# Mutating a minibinder against a stress-response A/B barrel protein

The target was a stress-response A/B barrel domain-containing protein from leotiomyceta, possibly a single domain of it.

Target sequence: MPITRVTLFKVPEEEHRQQLLAMYKTMAQDALKDGKPYIRSVRAGSTFDDQRRQGYTLAVVSEFDSVDDMNYYDNDCKAHANLKVVAKNVHQGVMMTFFESVTN

Starting binder sequence: GYLTKEEAKTILNTFAMVIQRNNINDPRFSQAVWILYLGYREGEKRKVDKEEMRKVFESMKKYMTKEEAIKLIKILQ

Computed backbone of the complex, before any changes:
Amino acid sequence: MPITRVTLFKVPEEEHRQQLLAMYKTMAQDALKDGKPYIRSVRAGSTFDDQRRQGYTLAVVSEFDSVDDMNYYDNDCKAHANLKVVAKNVHQGVMMTFFESVTN
Amino acid sequence: GYLTKEEAKTILNTFAMVIQRNNINDPRFSQAVWILYLGYREGEKRKVDKEEMRKVFESMKKYMTKEEAIKLIKILQ
């Protein structure tokens, strides 16, 4: 059952947002499990200035085939580890949640 | 000298693993990871200086296993 993951970051500096977005732009190709791409999709962007965004300036929606693949992403994926090192240096807050969609 | 794309990838992956495993919060190391990422993705456009990475390696070496350090020494001379 596919898993949808939403990750929001508070990244105040534009240069830092561009660094993370560059890494996300190629994440689906760079992230490998047993030498093969395993992430269904990654969509990321800077958020529009809207009072409801509550300081979350960068948004990511990713999809995995299973919770096991998402756990691999969090615990074992080298591409994600590289991103997390950069993200840790530049963000001031993160929210992540994941779910099985009840829609298409 | 400059790192090849594959050398940059190897160092990148090792640095990132060491930083995460040790919960290191040092902007110099995070910046090095970003520079290596660019060297891997963009190659000739974003050449990575071996000497600069050797300096970062020396600062990070105390957090590495012996095997990790030997691997990177072979690349960085």

All structures and binding outcomes here were predicted by computation, and none was measured in an experiment.

## Design 1: A16Y and Q20M

Both mutations fell in the binder's first helix, where A16 rested against target N82 and Q20 against target V85. The result was a large predicted loss, and the starting sequence remained the baseline.

The binder could no longer be placed reliably on the target, so no new contacts could be read. A tyrosine may not fit where an alanine lay close to the target helix, but the methionine could share the blame.

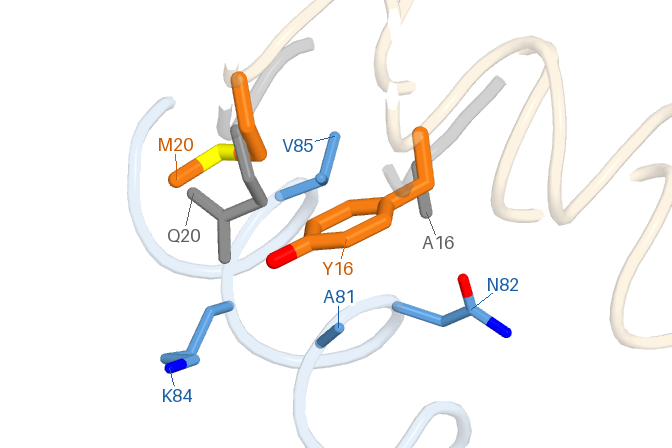
A16Y and Q20M near target A81, N82, K84 and V85, with old side chains in gray, new ones in orange and target residues in blue. Here and below, any dashes link polar atoms that lie close in one sampled model; a bond that most other predictions lack is treated as absent in the text.

## Design 2: S30A

S30, in the binder's second helix, made a hydrogen bond to the backbone of target V85 and touched target N89. With alanine there, the modelled interface improved, and S30A entered the baseline.

A30 gave up the hydrogen bond but stayed against target N89, while binder Q20 picked up target A81. Alanine favors a helix more than serine does and has no hydroxyl to strip of water, which may have outweighed the lost bond.

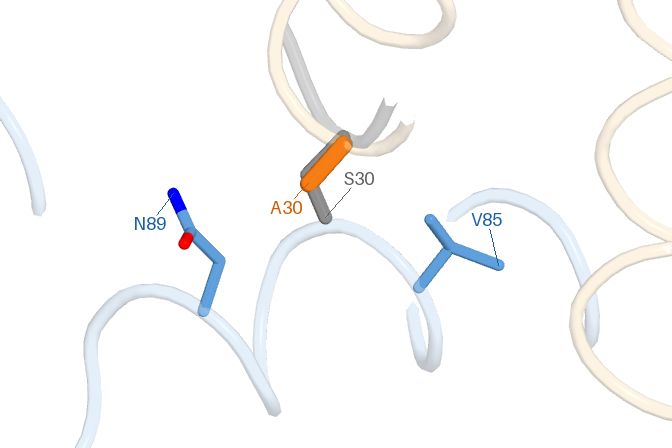
S30A beside target V85 and N89.

## Design 3: Y37W

Further along the second helix, binder Y37 lay against target M23 and formed hydrogen bonds with target T26 and the backbone of target A22. The tryptophan variant was a better predicted binder and became the baseline.

W37 made neither bond, settling instead against target A22 and M23. The hydrogen bond from binder N13 to target N82 also disappeared. The broader ring probably covered this nonpolar patch well enough to compensate.

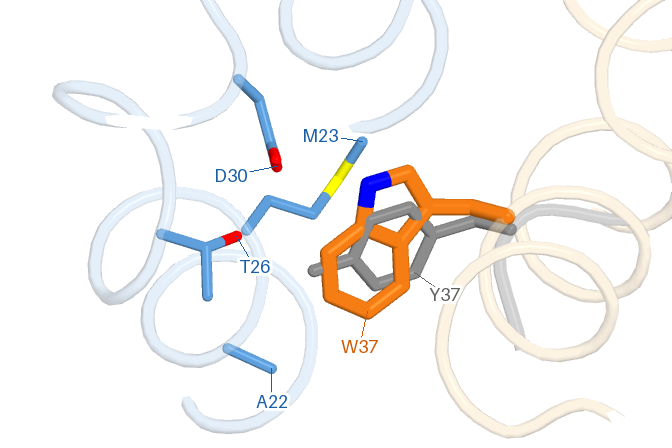
Y37W with target A22, M23, T26 and D30.

## Design 4: D49A

D49 sat in a binder loop and had no lasting contact with the target. The predicted effect of alanine was neutral, and the mutation was not kept.

A49 was equally detached. The bond between binder N13 and target N82 returned without an accompanying gain, suggesting that it counted for little by itself.

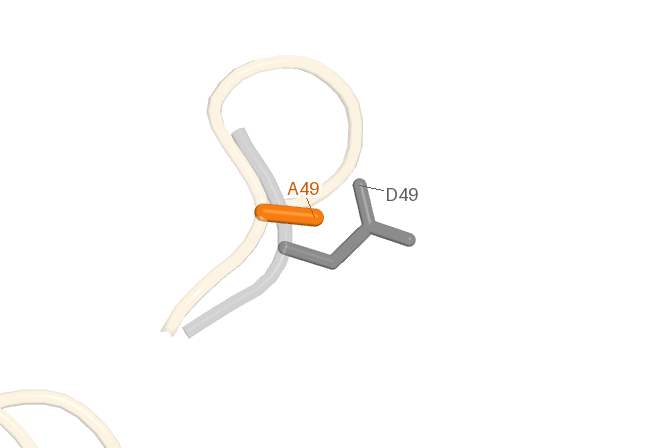
D49A, with no target residue near enough to draw.

## Design 5: R41T

Binder R41, in the second helix, leaned on target T26 and formed a salt bridge with target D30. Replacing it with threonine brought a predicted loss, so the baseline stood.

T41 made no persistent contact, although binder N13 again bonded to target N82. Threonine was probably too short to reach the polar pair that arginine had engaged.

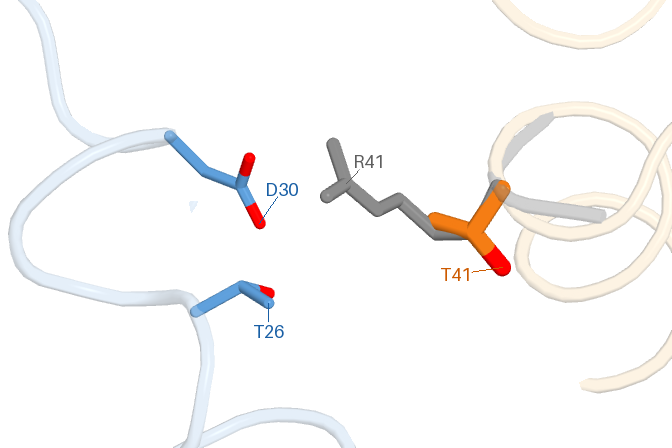
R41T opposite target T26 and D30.

## Design 6: Q20F

In the baseline, binder Q20 lay against target K84 and V85. The phenylalanine variant was inferior by the score and was dropped.

F20 retained target K84 but lost V85. A rigid aromatic ring may have been too bulky to sit well against this stretch of target helix, so greasiness alone did not seem to be enough.

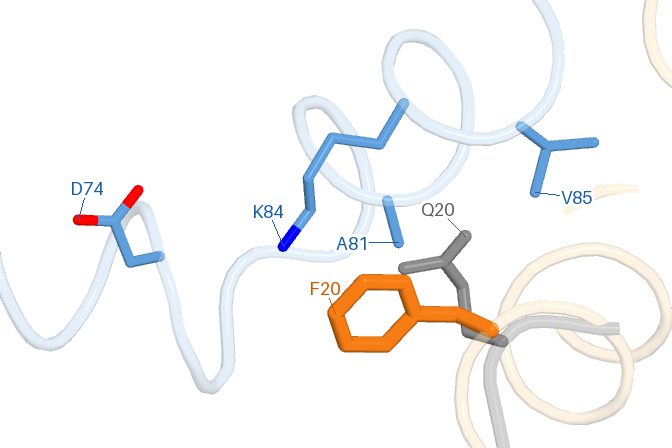
Q20F with target D74, A81, K84 and V85.

## Design 7: Q20V and R41H

The same two binder positions changed together: Q20, which touched target K84 and V85, and R41, which touched target T26 and paired with target D30. The predicted effect was positive, and both mutations were carried forward.

V20 nestled against target A81 and K84. H41 stayed against target T26 and formed hydrogen bonds with both T26 and D30. Elsewhere, binder M17 reached target K78, and binder N13 regained its bond to target N82.

A compact nonpolar side chain may suit position 20 better than a large ring, and histidine, unlike threonine, could still reach the polar partners of position 41. Neither mutation was tested alone, so the gain belonged to the pair.

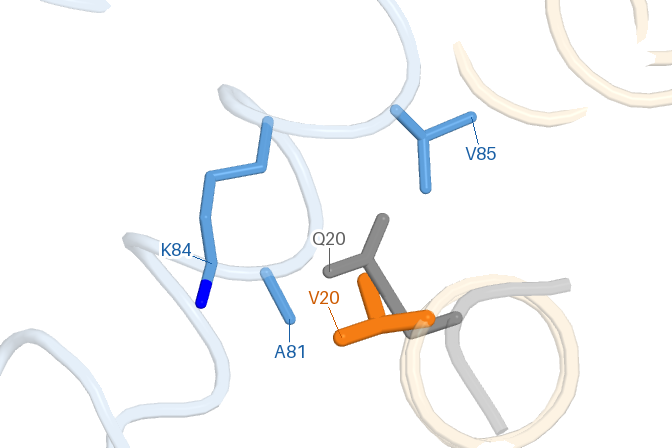
Q20V beside target A81, K84 and V85.

## Design 8: N25K

N25, in the loop between the binder's first two helices, rested against target K88. Lysine left the design about level with the baseline by the score, and it was not adopted.

K25 only grazed target K88. Two lysines might be expected to repel, but flexible side chains at an exposed edge can probably avoid each other cheaply.

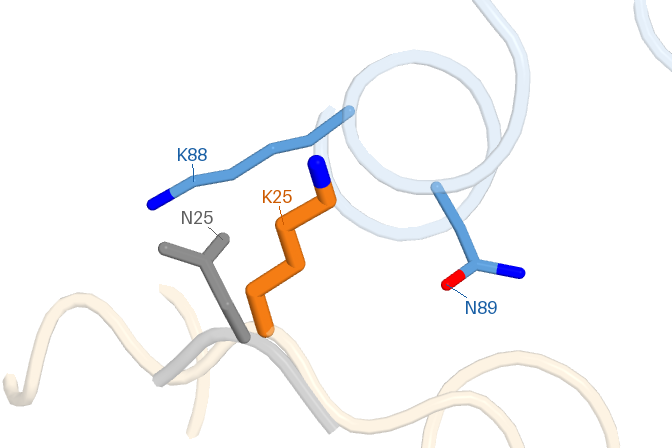
N25K near target K88 and N89.

## Design 9: N23S and A30R

Binder N23, in the same loop, made a hydrogen bond to target K88, and binder A30 touched target N89. With both replaced, the modelled interface deteriorated sharply, and the baseline was retained.

S23 hardly reached target K88. R30 lay against target V85 and V86, with hydrogen bonds to target Q19 and the V86 backbone. Binder N25 gained a bond to target N89, while binder V33 lost touch with target N82.

The new bonds did not rescue the design. Arginine may have crowded a site suited to alanine, the loss of the bond to target K88 may have hurt, or both.

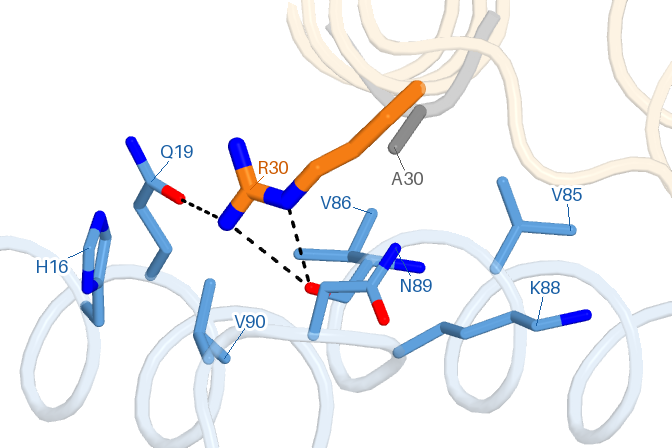
A30R among target H16, Q19, V85, V86, K88, N89 and V90.

## Design 10: P27K

P27, at the beginning of the binder's second helix, only brushed target N89. Lysine produced no clear predicted gain or loss and was not carried forward.

K27 had the same faint contact, suggesting that the position was too peripheral for its side chain to matter much.

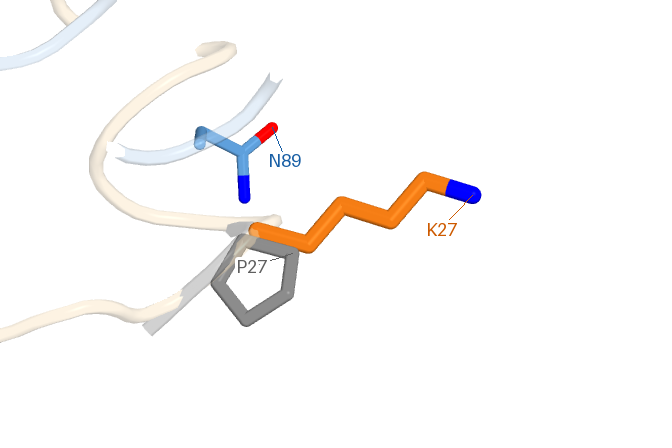
P27K near target N89.

## Design 11: N25Y and I70E

Binder N25 lay against target K88, while I70, in the binder's fourth helix, had no regular partner on the target. The modelled interface neither improved nor deteriorated appreciably, so the baseline stayed.

Y25 still lay against target K88, and E70 remained out of contact. Binder V33 lost its contact with target N82 at no evident cost. The loop seemed to have room for a ring but little use for one.

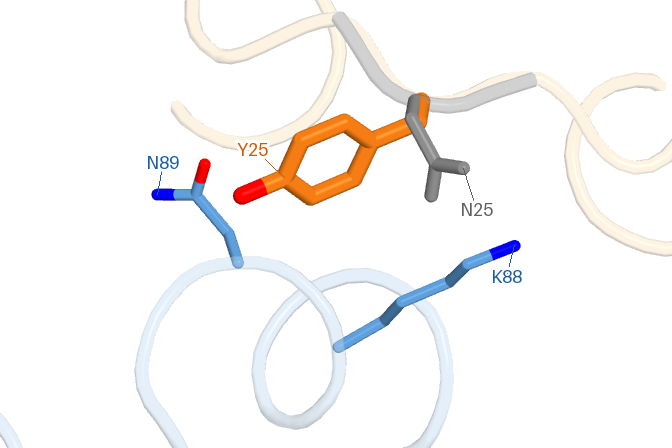
N25Y beside target K88 and N89.

## Design 12: L12F, M17Q, P27R and A30Q

In the binder's first helix, L12 touched target N82 and M17 touched target K78. In the second, P27 skimmed target N89 and A30 sat against it. The combined mutant was a much poorer predicted binder and was discarded.

F12 kept target N82, Q17 nearly lost target K78, and R27 made only glancing contact with target H16. Q30 met target V85 and N89, and binder V33 parted from target N82.

As in design 9, a longer side chain at position 30 accompanied a large loss, which hinted at crowding. The bulkier F12 or the loss of the methionine could also have been responsible.

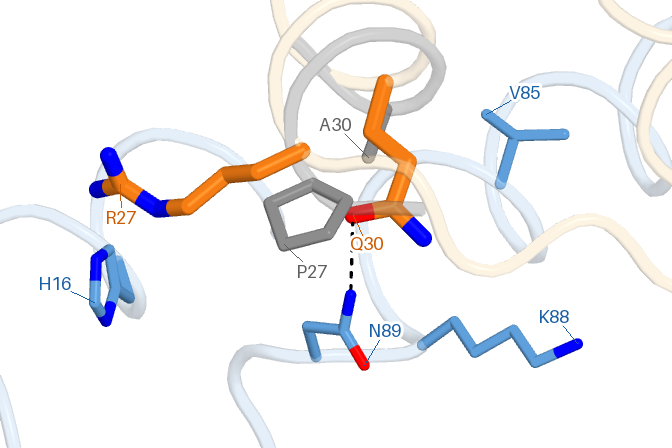
A30Q and P27R with target H16, V85, K88 and N89.

## Design 13: Y40F

Binder Y40, in the second helix, had only a marginal contact with target D30. Removing its hydroxyl had essentially no predicted effect, and tyrosine was kept.

F40 was just as marginal, so the hydroxyl probably contributed little. Binder V33 again lost target N82 without a noticeable penalty.

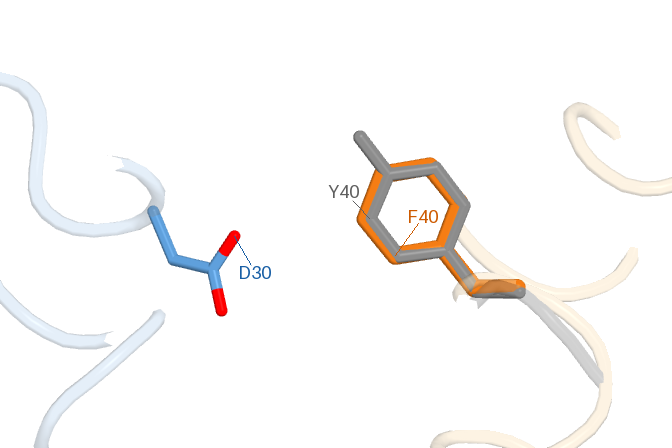
Y40F near target D30.

## Design 14: L12I, N23Q, V33N and Y40N

Before mutation, binder L12 touched target N82, and binder N23 bonded to target K88. Binder V33 lay against target N82 and V85, and binder Y40 grazed target D30. The new design was inferior by the score, and none of the mutations was kept.

I12 held on to target N82, but Q23 and N40 had no stable contacts. N33 stayed against target V85 and formed a hydrogen bond with target N82, while binder N13 lost its own bond to that residue.

Placing a polar amide against a valine may have been costly, as may losing the link to target K88. The individual effects could not be separated.

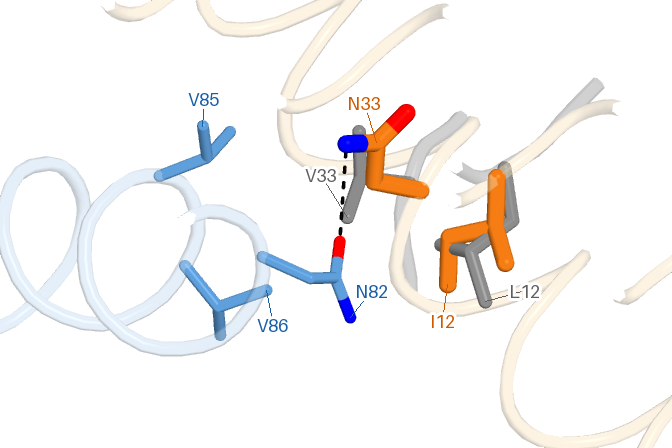
V33N and L12I with target N82, V85 and V86.

## Design 15: N25D and P27E

Two acidic residues replaced binder N25, which touched target K88, and binder P27, which was just within reach of target N89. The variant was a comparable predicted binder, and the baseline did not change.

D25 and E27 reproduced the old contacts, and no salt bridge to target K88 appeared. Neither positive nor negative charge had helped at these positions, probably because they were exposed to solvent.

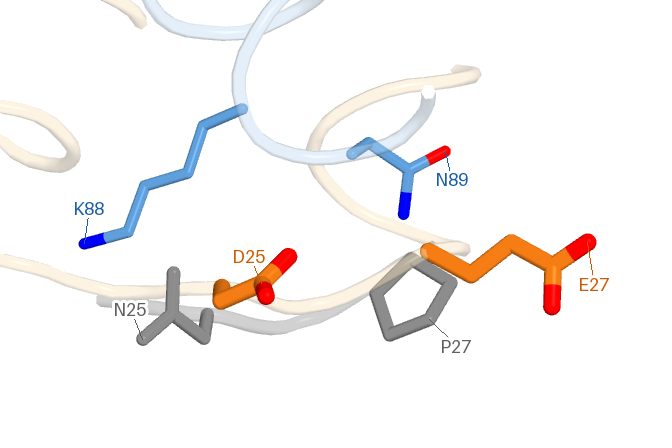
N25D and P27E near target K88 and N89.

## Design 16: E7Q, L12A, R46Y and M60L

Of these binder residues, only L12 had a steady contact, with target N82. E7 lay in the first helix, R46 in a loop and M60 in the third helix. Together the mutations gave a predicted gain, and all joined the baseline.

A12 kept only a light touch on target N82, and Q7, Y46 and L60 made no lasting contacts. However, binder M17 now also reached target D76 and A81, and binder A30 met target V85.

Trimming position 12 may have let the helices settle closer to the target. The other mutations could have acted through the binder's own fold, so none could be credited individually.

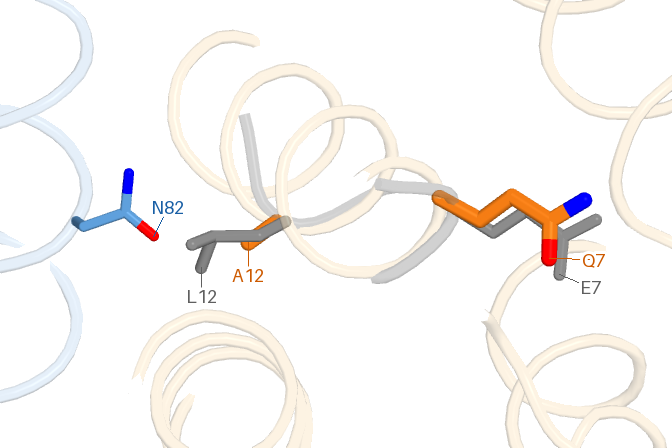
L12A and E7Q, with target N82.

## Design 17: T10I and K55E

Neither T10, in the binder's first helix, nor K55, in its third, engaged the target consistently. Their replacement was neutral by the score and was not retained.

I10 and E55 also stayed clear of the target, which probably explained the lack of effect.

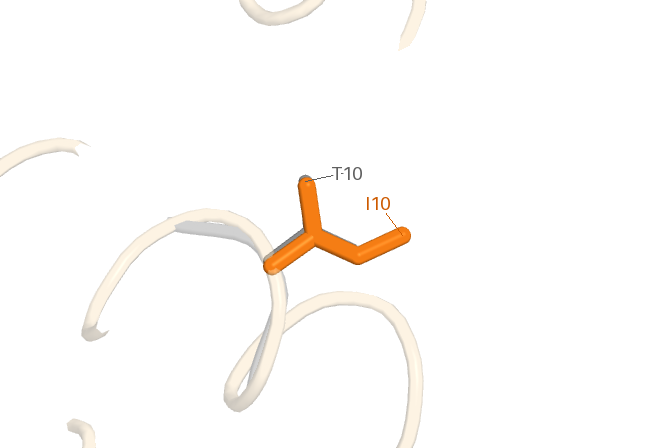
T10I, with no target residue in drawing range.

## Design 18: K62G and Q77N

K62, in the binder's third helix, and Q77, at its C-terminus, both lacked a steady target contact. The predicted effect of changing them was negligible, and the baseline remained.

G62 and N77 formed no lasting contacts either. Glycine can weaken a helix, but no such cost showed in this comparison.

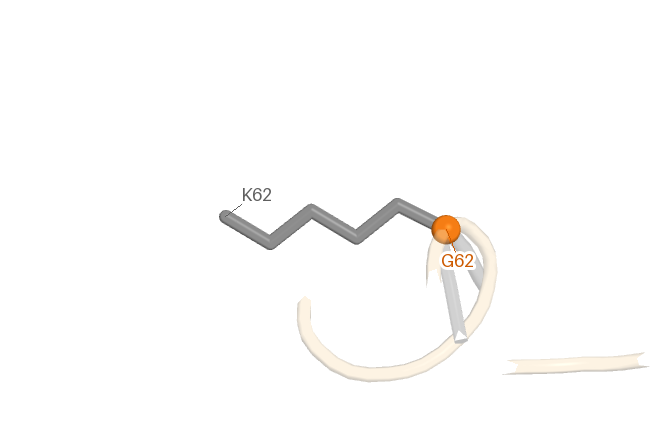
K62G, with no target residue close enough to show.

## The final design

The best was design 16, a far better predicted binder than the start, with a confidently modelled interface. It carried E7Q, L12A, Q20V, S30A, Y37W, R41H, R46Y and M60L.

Final binder sequence: GYLTKEQAKTIANTFAMVIVRNNINDPRFAQAVWILWLGYHEGEKYKVDKEEMRKVFESLKKYMTKEEAIKLIKILQ

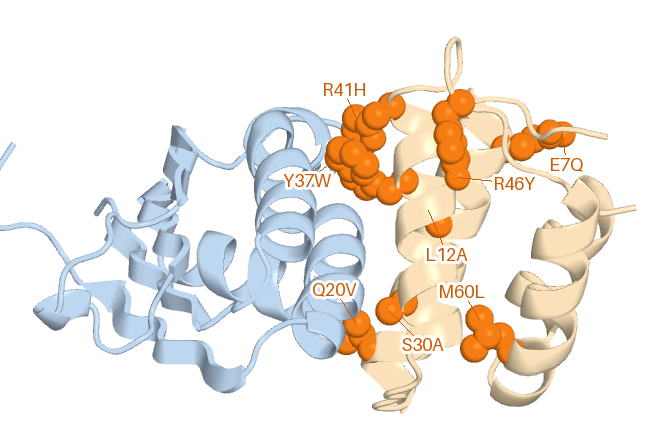
The final complex, with the target in pale blue, the binder in pale orange and side chains that differ from the start as orange spheres.

## What this target wants from a binder

The predictions favored compact, mostly nonpolar side chains along the target helix running from K78 to N89. Binder A16, I19, V20, A30 and V33 covered this stretch, mainly around target A81, N82 and V85. Binder M17 reached target D76, K78 and A81. Alanine outperformed serine at position 30, and phenylalanine was unfavorable at position 20. Larger residues at 16 or 30 and asparagine at 33 also looked worth avoiding, though they appeared only alongside other mutations.

Large aromatics were favored around target A22 and M23. Tryptophan beat tyrosine at binder position 37 despite giving up hydrogen bonds, and binder W34, never varied, lay against target Q19 and M23.

At the polar margins, the predictions favored a residue at binder position 41 able to reach target T26 and D30, such as histidine or arginine rather than threonine. Binder N23 bonded to target K88, and both designs that replaced it, each with other mutations, fared worse. The bond from binder N13 to target N82 seemed less important. Changes confined to binder positions 25, 27 and 40 or to sites away from the target made little predicted difference. Overall, the predictions favored a close fit of nonpolar surfaces over additional hydrogen bonds or charges.